# Side-chain changes in a minibinder against an Rrf2 family regulator

The target was an Rrf2 family transcriptional regulator from a Candidatus Methanomethylophilaceae archaeon.

Target sequence: MLVSTKGRYALRMMLQLAESNDGPVRIRDVADAQGISAKYLEQIMIVLKGAGFVESIRGPKGGYCLSEPADKITVGSIIRAMEGELSINCVRTNGSSCPHSKGCKTLRLWTMVDDAVCGIIDKITLNDMAEWEGSSKVLMSDSL

Starting binder sequence: PSAYIRRLLRRLRRALRFLRFVLRRRRRRGGGGRYYYYDSFDFDDDGDFEFNYNDYSDDELLTIARNIISSLIRRLAAAA

Structure prediction before any mutation:
Amino acid sequence: MLVSTKGRYALRMMLQLAESNDGPVRIRDVADAQGISAKYLEQIMIVLKGAGFVESIRGPKGGYCLSEPADKITVGSIIRAMEGELSINCVRTNGSSCPHSKGCKTLRLWTMVDDAVCGIIDKITLNDMAEWEGSSKVLMSDSL
Amino acid sequence: PSAYIRRLLRRLRRALRFLRFVLRRRRRRGGGGRYYYYDSFDFDDDGDFEFNYNDYSDDELLTIARNIISSLIRRLAAAA
Repeated sequence: MLVSTKGRYALRMMLQLAESNDGPVRIRDVADAQGISAKYLEQIMIVLKGAGFVESIRGPKGGYCLSEPADKITVGSIIRAMEGELSINCVRTNGSSCPHSKGCKTLRLWTMVDDAVCGIIDKITLNDMAEWEGSSKVLMSDSL
Repeated sequence: PSAYIRRLLRRLRRALRFLRFVLRRRRRRGGGGRYYYYDSFDFDDDGDFEFNYNDYSDDELLTIARNIISSLIRRLAAAA
């Protein structure tokens, strides 16, 4: 499965927002924590905000926060917002490059792979990931 | 409809206005429109002045608009 850099960064940003207990998170603080340019994160944030996953808070203590509870946001919904239709989903194209799409053995294989991937990412929420052991970020920027 | 669905519908209407803005900008660059003063898209209800349309190509803005719209449609379908 191919998840672009944009999809991976979006998931890390969303997880950082889900784990924040200090109120809204500034895009600069995400950029520093993740080692990503603020402009690139702005592109990601525009989509996430427009799609209703994130809201902005004005003021000197403002920033970004989730607009919905973390247990209502699946990993799959975030990835699809960044990638559109998943690139490995050749079922969505109905095997347009395959002359025997209805009976094609390789289409059967990719359908099974697509089902397995979607079964994982559409079941796991940001809240599930936030409860996992480990770290979603490196707290190294201004704090070190 | 629920408050959640109403919020998603409001965001969808906004995303469609954004798409129209991008298409108008693309047309102006290709053919020169005379109504620049009236073709702006206003994000003032969000107060998000971190977004600068001039930093993005028309193709990038179209991709952004398409991704927002498709995500909202999927979420509305799942909520129905």

All structures and binding outcomes here were computed, and none was measured in an experiment.

## 1. L72N

With L72N, predicted binding was greatly reduced from that of the starting design. Leu72, in the binder's second helix, had rested against target Ala51, whereas asparagine hydrogen-bonded to the backbone of target Gly50. Binder Tyr4 and Arg11 also lost hydrogen bonds. The new polar contact was probably a poor substitute for nonpolar packing.

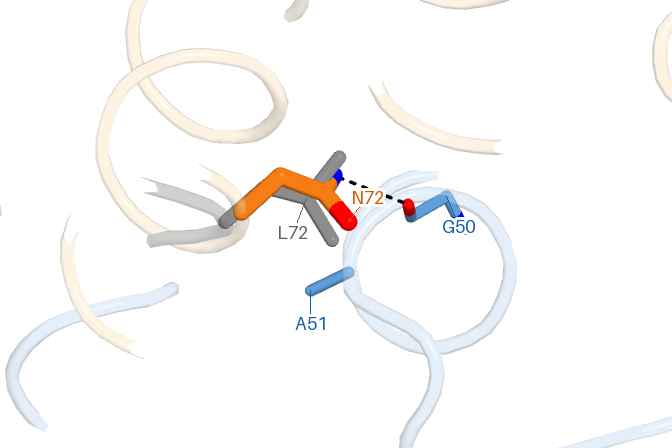
L72N beside target Gly50 and Ala51, with the old side chain in gray, the new one in orange and target residues in blue. Throughout, dashed lines are the polar contacts of just the one model drawn; the text follows the consensus of the predictions, so the two can differ.

## 2. F49D

The loop change F49D was predicted to be helpful and was carried forward. Neither residue held a steady target contact, so the benefit may have been indirect. Neighboring binder Asp48 switched its salt bridge from target Lys49 to Arg58, and binder Asp46 also paired with that arginine.

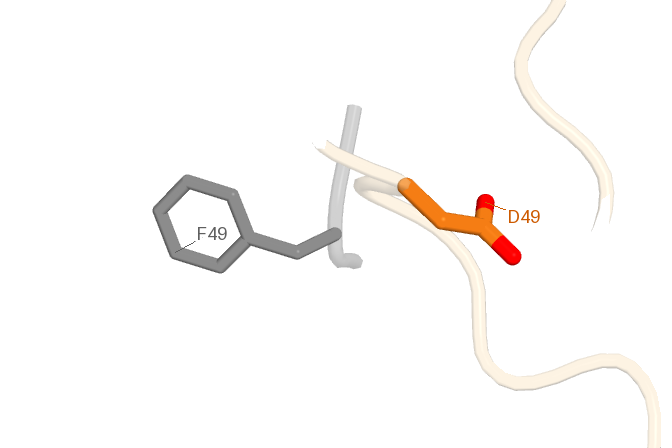
F49D, with no target residue near enough to be drawn.

## 3. Y56F

Y56F left predicted binding essentially unchanged and was not kept. Removing the hydroxyl from this binder loop residue cost a hydrogen bond to target Glu42, while the ring still lay against target Gln43 and Ile46. That bond apparently contributed little.

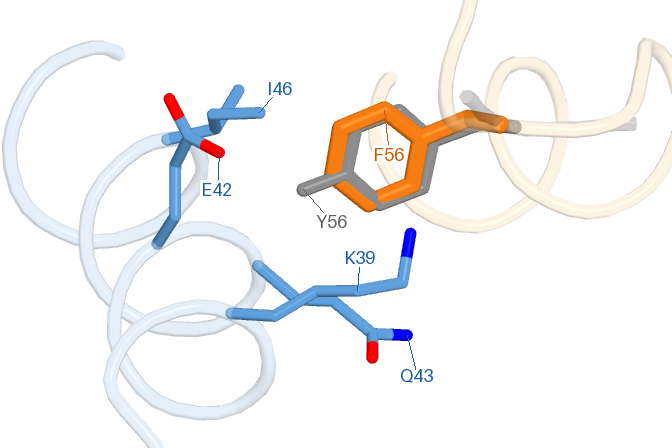
Y56F with target Lys39, Glu42, Gln43 and Ile46.

## 4. D46E

By the model, D46E was harmless but offered no gain, and aspartate stayed. In the binder loop, Asp46 had formed a salt bridge with target Arg58. The longer glutamate carried the same charge but found no lasting partner, suggesting that this bridge was dispensable.

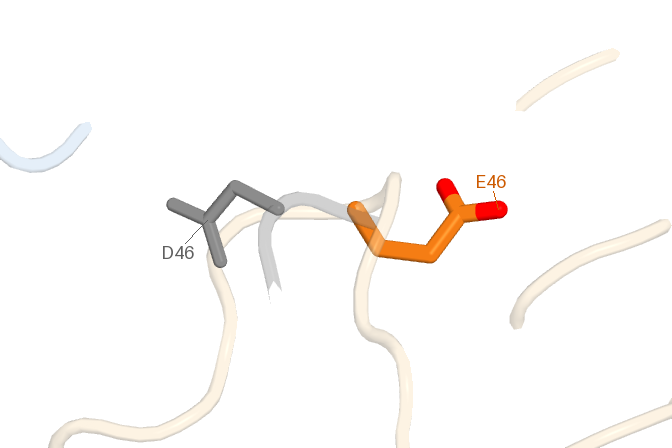
D46E, with the old binder overlaid on the new pose and no target residue close enough to show.

## 5. I64M

The I64M variant was expected to be a stronger binder and became the best design so far. From the binder's second helix, Ile64 had touched target Ile46 and Val47. Methionine preserved those contacts and reached target Gln43 as well. Its longer, flexible side chain probably fitted this face of the target helix more fully.

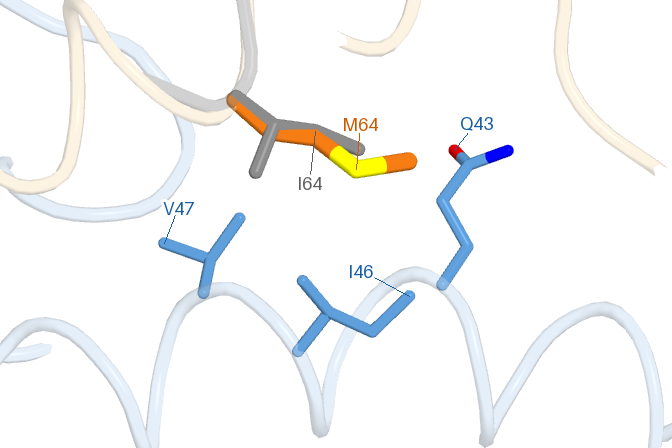
I64M against target Gln43, Ile46 and Val47.

## 6. Y56L

Predicted binding stayed about level with Y56L, which was not adopted. Leucine still met target Gln43 but gave up the tyrosine's contacts with target Glu42 and Ile46. A close approach between the negative charges of binder Asp55 and target Glu42 also disappeared, perhaps offsetting those losses.

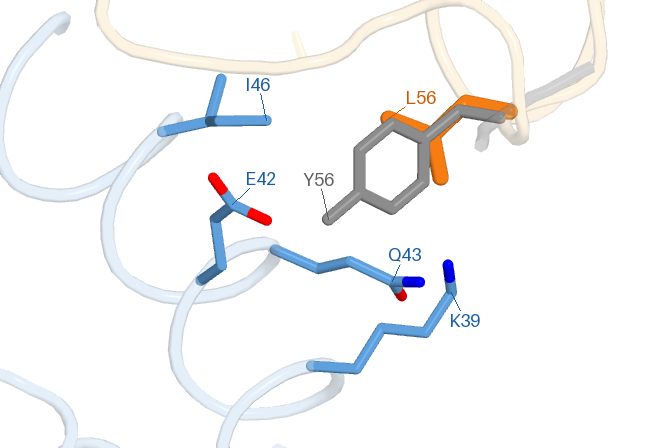
Y56L near target Lys39, Glu42, Gln43 and Ile46.

## 7. D48S+D55G

Together, D48S+D55G improved predicted binding, and both loop changes were retained. Binder Ser48 touched target Ser56 and Arg58, without the aspartate's salt bridge. Glycine at binder position 55 lost contact with target Lys39 but removed a negative charge from beside target Glu42. Binder Asp49 now formed a salt bridge with target Lys49. Reduced repulsion or the rearranged loop contacts could explain the gain, but neither change was tested alone.

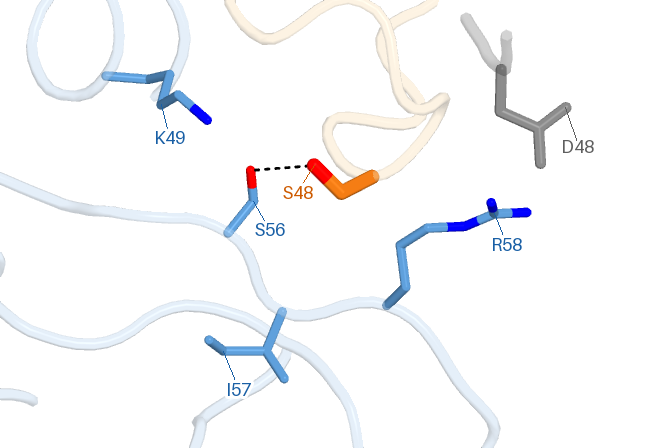
D48S with target Lys49, Ser56, Ile57 and Arg58, the old binder superimposed on the new pose.

## 8. N52E

N52E made the design much less likely to bind, by the model, and was dropped. The backbone of binder loop residue Asn52 had hydrogen-bonded to target Glu42, which the new glutamate only grazed. Repulsion between the acids may have disturbed the loop, since binder Ser48 and Asp49 also lost contacts with target Ser56.

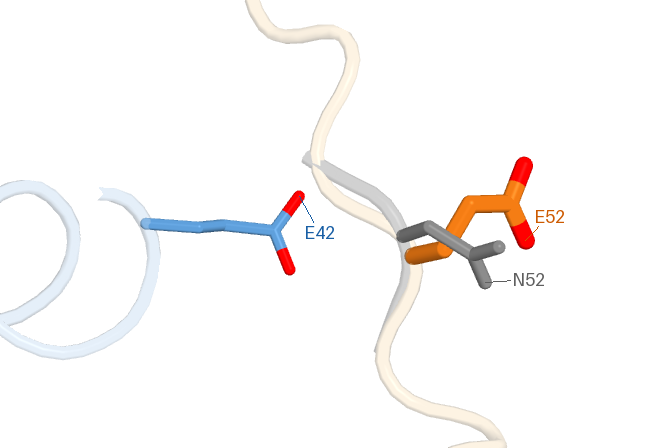
N52E next to target Glu42.

## 9. D46Q+N67V

The D46Q+N67V variant was expected to be a weaker binder and was set aside. In the binder loop, Gln46 kept the backbone hydrogen bond to target Arg58 but not the packing. In the second helix, Val67 lost the asparagine's hydrogen bond to the backbone of target Met82 and only brushed target Val47 and Ala81. Valine's side chain cannot make such a bond, though either change could have caused the decline.

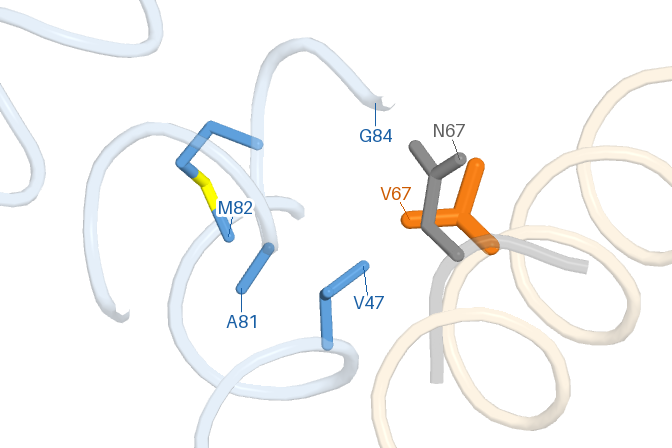
N67V among target Val47, Ala81, Met82 and Gly84.

## 10. Y53K

Y53K was predicted to be very harmful and was discarded. Binder loop residue Tyr53 had leaned on target Ile46. Lysine made no stable contact, and the binder adopted a different pose. The ring probably helped seat the loop on a nonpolar surface poorly suited to a charge.

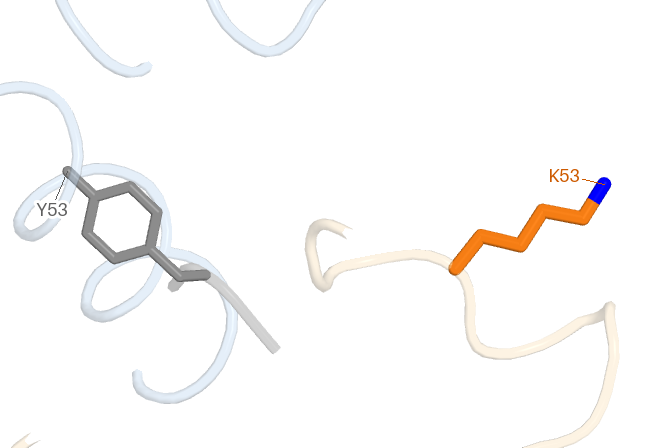
Y53K, with the old binder laid over the new pose and no target residue within drawing range.

## 11. F51K

Predicted binding was sharply reduced by F51K, so phenylalanine stayed. From the binder loop, Phe51 had nestled among target Glu42, Met45, Ile46, Lys49 and Tyr64. Lysine retained only the contact with Ile46, and binder Asp49 lost its backbone hydrogen bond to target Tyr64. A slender, charged chain seemed unable to fill the ring's place.

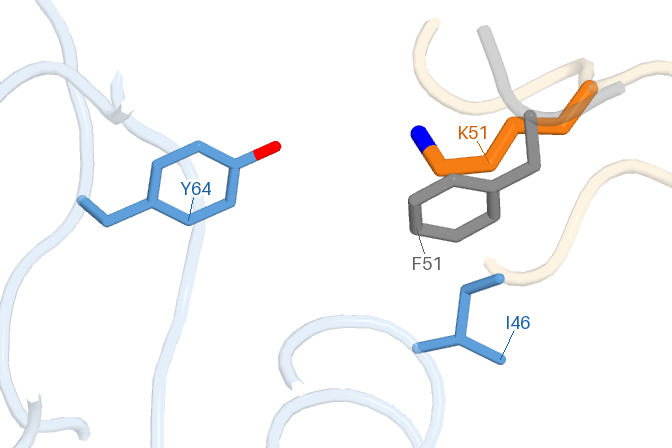
F51K with target Ile46 and Tyr64, the old binder overlaid on the new pose.

## 12. N67Y

N67Y gave what was expected to be a much weaker binder and was not kept. Tyrosine lay along target Met82, Glu83 and Gly84 but lost the asparagine's hydrogen bond to the Met82 backbone. Binder Asp49 also lost its bonds to target Ser56 and Tyor64. A compact hydrogen-bonding side chain appeared to suit this site better than added bulk.

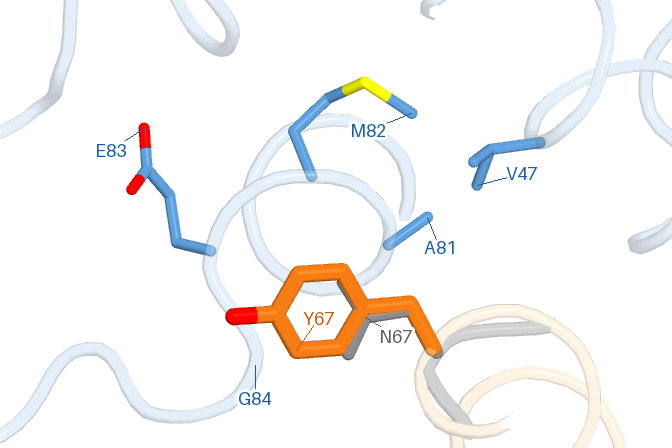
N67Y with target Val47, Ala81, Met82, Glu83 and Gly84.

## 13. R11P+D49E

With R11P+D49E, the design was less likely to bind, by the model, and neither change was retained. Binder Pro11 still touched target Gly52 and removed a positive charge near target Lys49, but proline may have strained the first helix. Binder Glu49 lost the aspartate's links to target Lys49, Ser56 and Tyr64, although binder Glu50 picked up some of them. The effects of the two changes could not be separated.

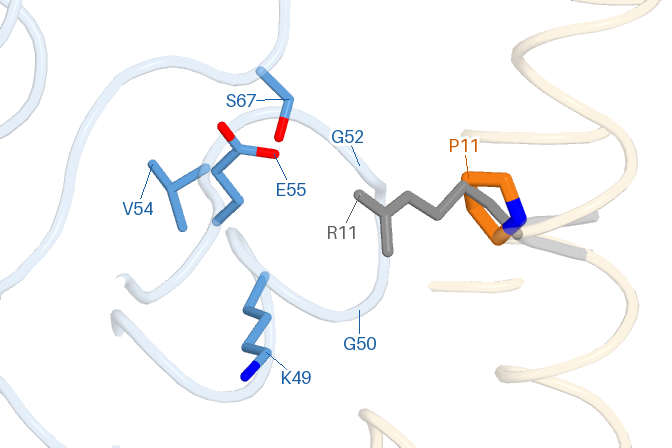
R11P near target Lys49, Gly50, Gly52, Val54, Glu55 and Ser67.

## 14. F51N

F51N greatly reduced predicted binding and was rejected. Asparagine held none of the ring's contacts around target Met45, Ile46 and Tyr64, and the binder's pose changed. Taken with F51K, this suggested that the site needed nonpolar bulk, since even an uncharged polar replacement fared badly.

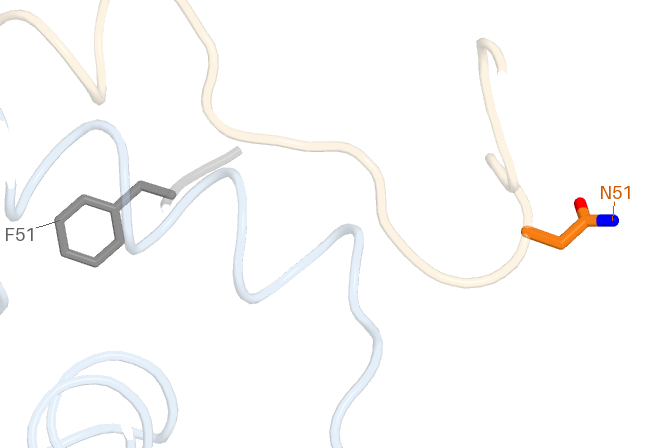
F51N, with the old binder superimposed on the new pose and no target residue near enough to appear.

## 15. S71E+R75K

The second-helix pair S71E+R75K was predicted to be harmful and was left behind. Binder Glu71 kept the serine's contact with target Ala81 and added target Ala51 and Phe53. Binder Lys75 reproduced the arginine's interactions with target Ala51, Phe53 and Glu68. The contacts did not explain the decline, although placing an acid against nonpolar residues may have carried a cost.

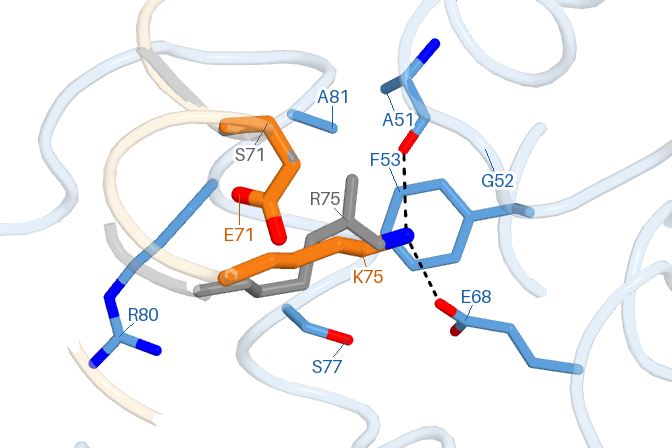
S71E+R75K with nearby target residues, including Ala51, Phe53, Glu68 and Ala81.

## 16. Y4R+S71A

Y4R+S71A left predicted binding about the same, and the best design so far stood. In the binder's first helix, Arg4 formed a salt bridge with target Glu68, which tyrosine had scarcely reached. Binder Ala71 sat against target Ala81 just as serine had, suggesting that a small side chain sufficed there without a hydroxyl.

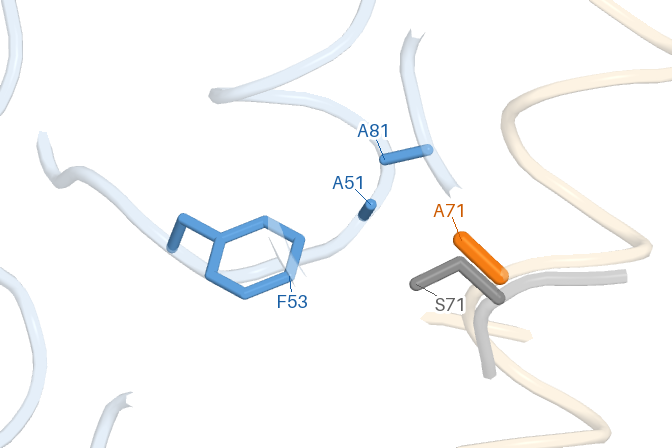
S71A beside target Ala51, Phe53 and Ala81.

## 17. Y4R

On its own, Y4R was predicted to be harmless but no improvement, and it was not carried forward. The salt bridge to target Glu68 formed again. It may have added little because binder Arg75 already paired with that glutamate.

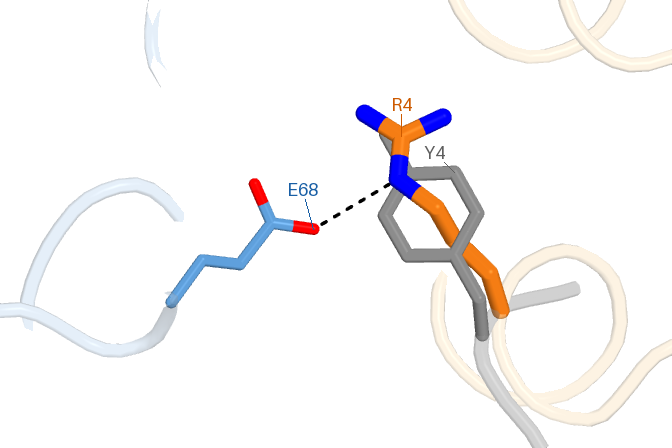
Y4R and target Glu68.

## 18. D46R

D46R reduced predicted binding and was not adopted. Binder Asp46 had rested against target Arg58 and made a backbone hydrogen bond to it. Arginine instead brought a like charge close, and binder Ser48 lost its packing against target Ser56 and Arg58, though it gained a hydrogen bond to the latter. Because D46E had lost contact harmlessly in an earlier design, repulsion seemed the likelier cause.

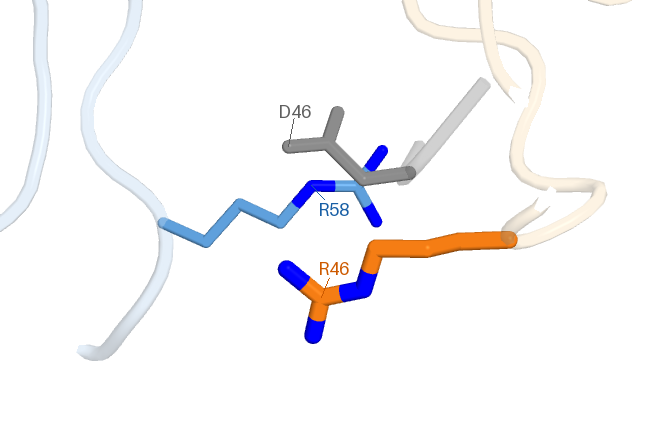
D46R alongside target Arg58.

## The resulting design

The best design overall carried D48S+F49D+D55G+I64M. By the model, it was far more likely to bind than the starting design, and its interface was predicted with confidence.

Final binder sequence: PSAYIRRLLRRLRRALRFLRFVLRRRRRRGGGGRYYYYDSFDFDDDGSDEFNYNGYSDDELLTMARNIISSLIRRLAAAA

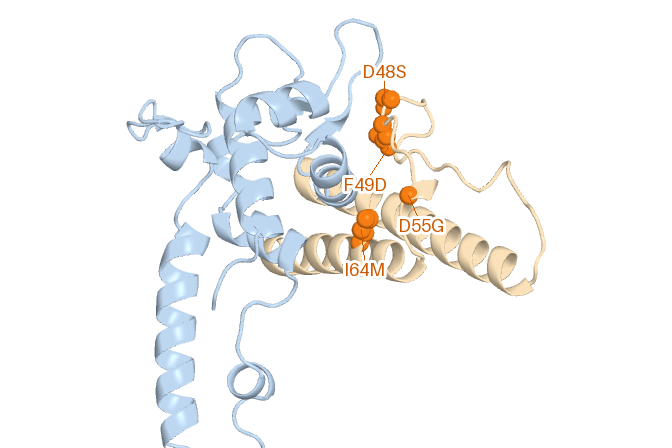
The whole final complex, with the target in pale blue, the binder in pale orange and side chains that differ from the start as orange spheres.

## What this target wants from a binder

The predictions favored nonpolar coverage of the target helix around Ile46, Val47 and Ala51. On the binder, that meant aromatic rings at loop positions 51 and 53, with Met64, Ile68 and Leu72 in the second helix, although Ile68 was never varied. Position 56 was more forgiving, accepting phenylalanine or leucine.

Around that patch, the model preferred asparagine at binder position 52, near target Glu42, and at 67, bonded to the backbone of target Met82. The favored binder loop combined Ser48 and Gly55 with Asp49, which ultimately engaged target Lys49, Ser56 and Tyor64. A small residue at binder position 71 together with Arg75 suited the surface around target Ala81, Phe53 and Glu68.

The predictions argued against lysine or asparagine at binder position 51, lysine at 53, asparagine at 72, a bulky ring at 67, an acid at 52 and a positive charge at 46. An extra salt bridge or hydrogen bond did not by itself ensure better predicted binding.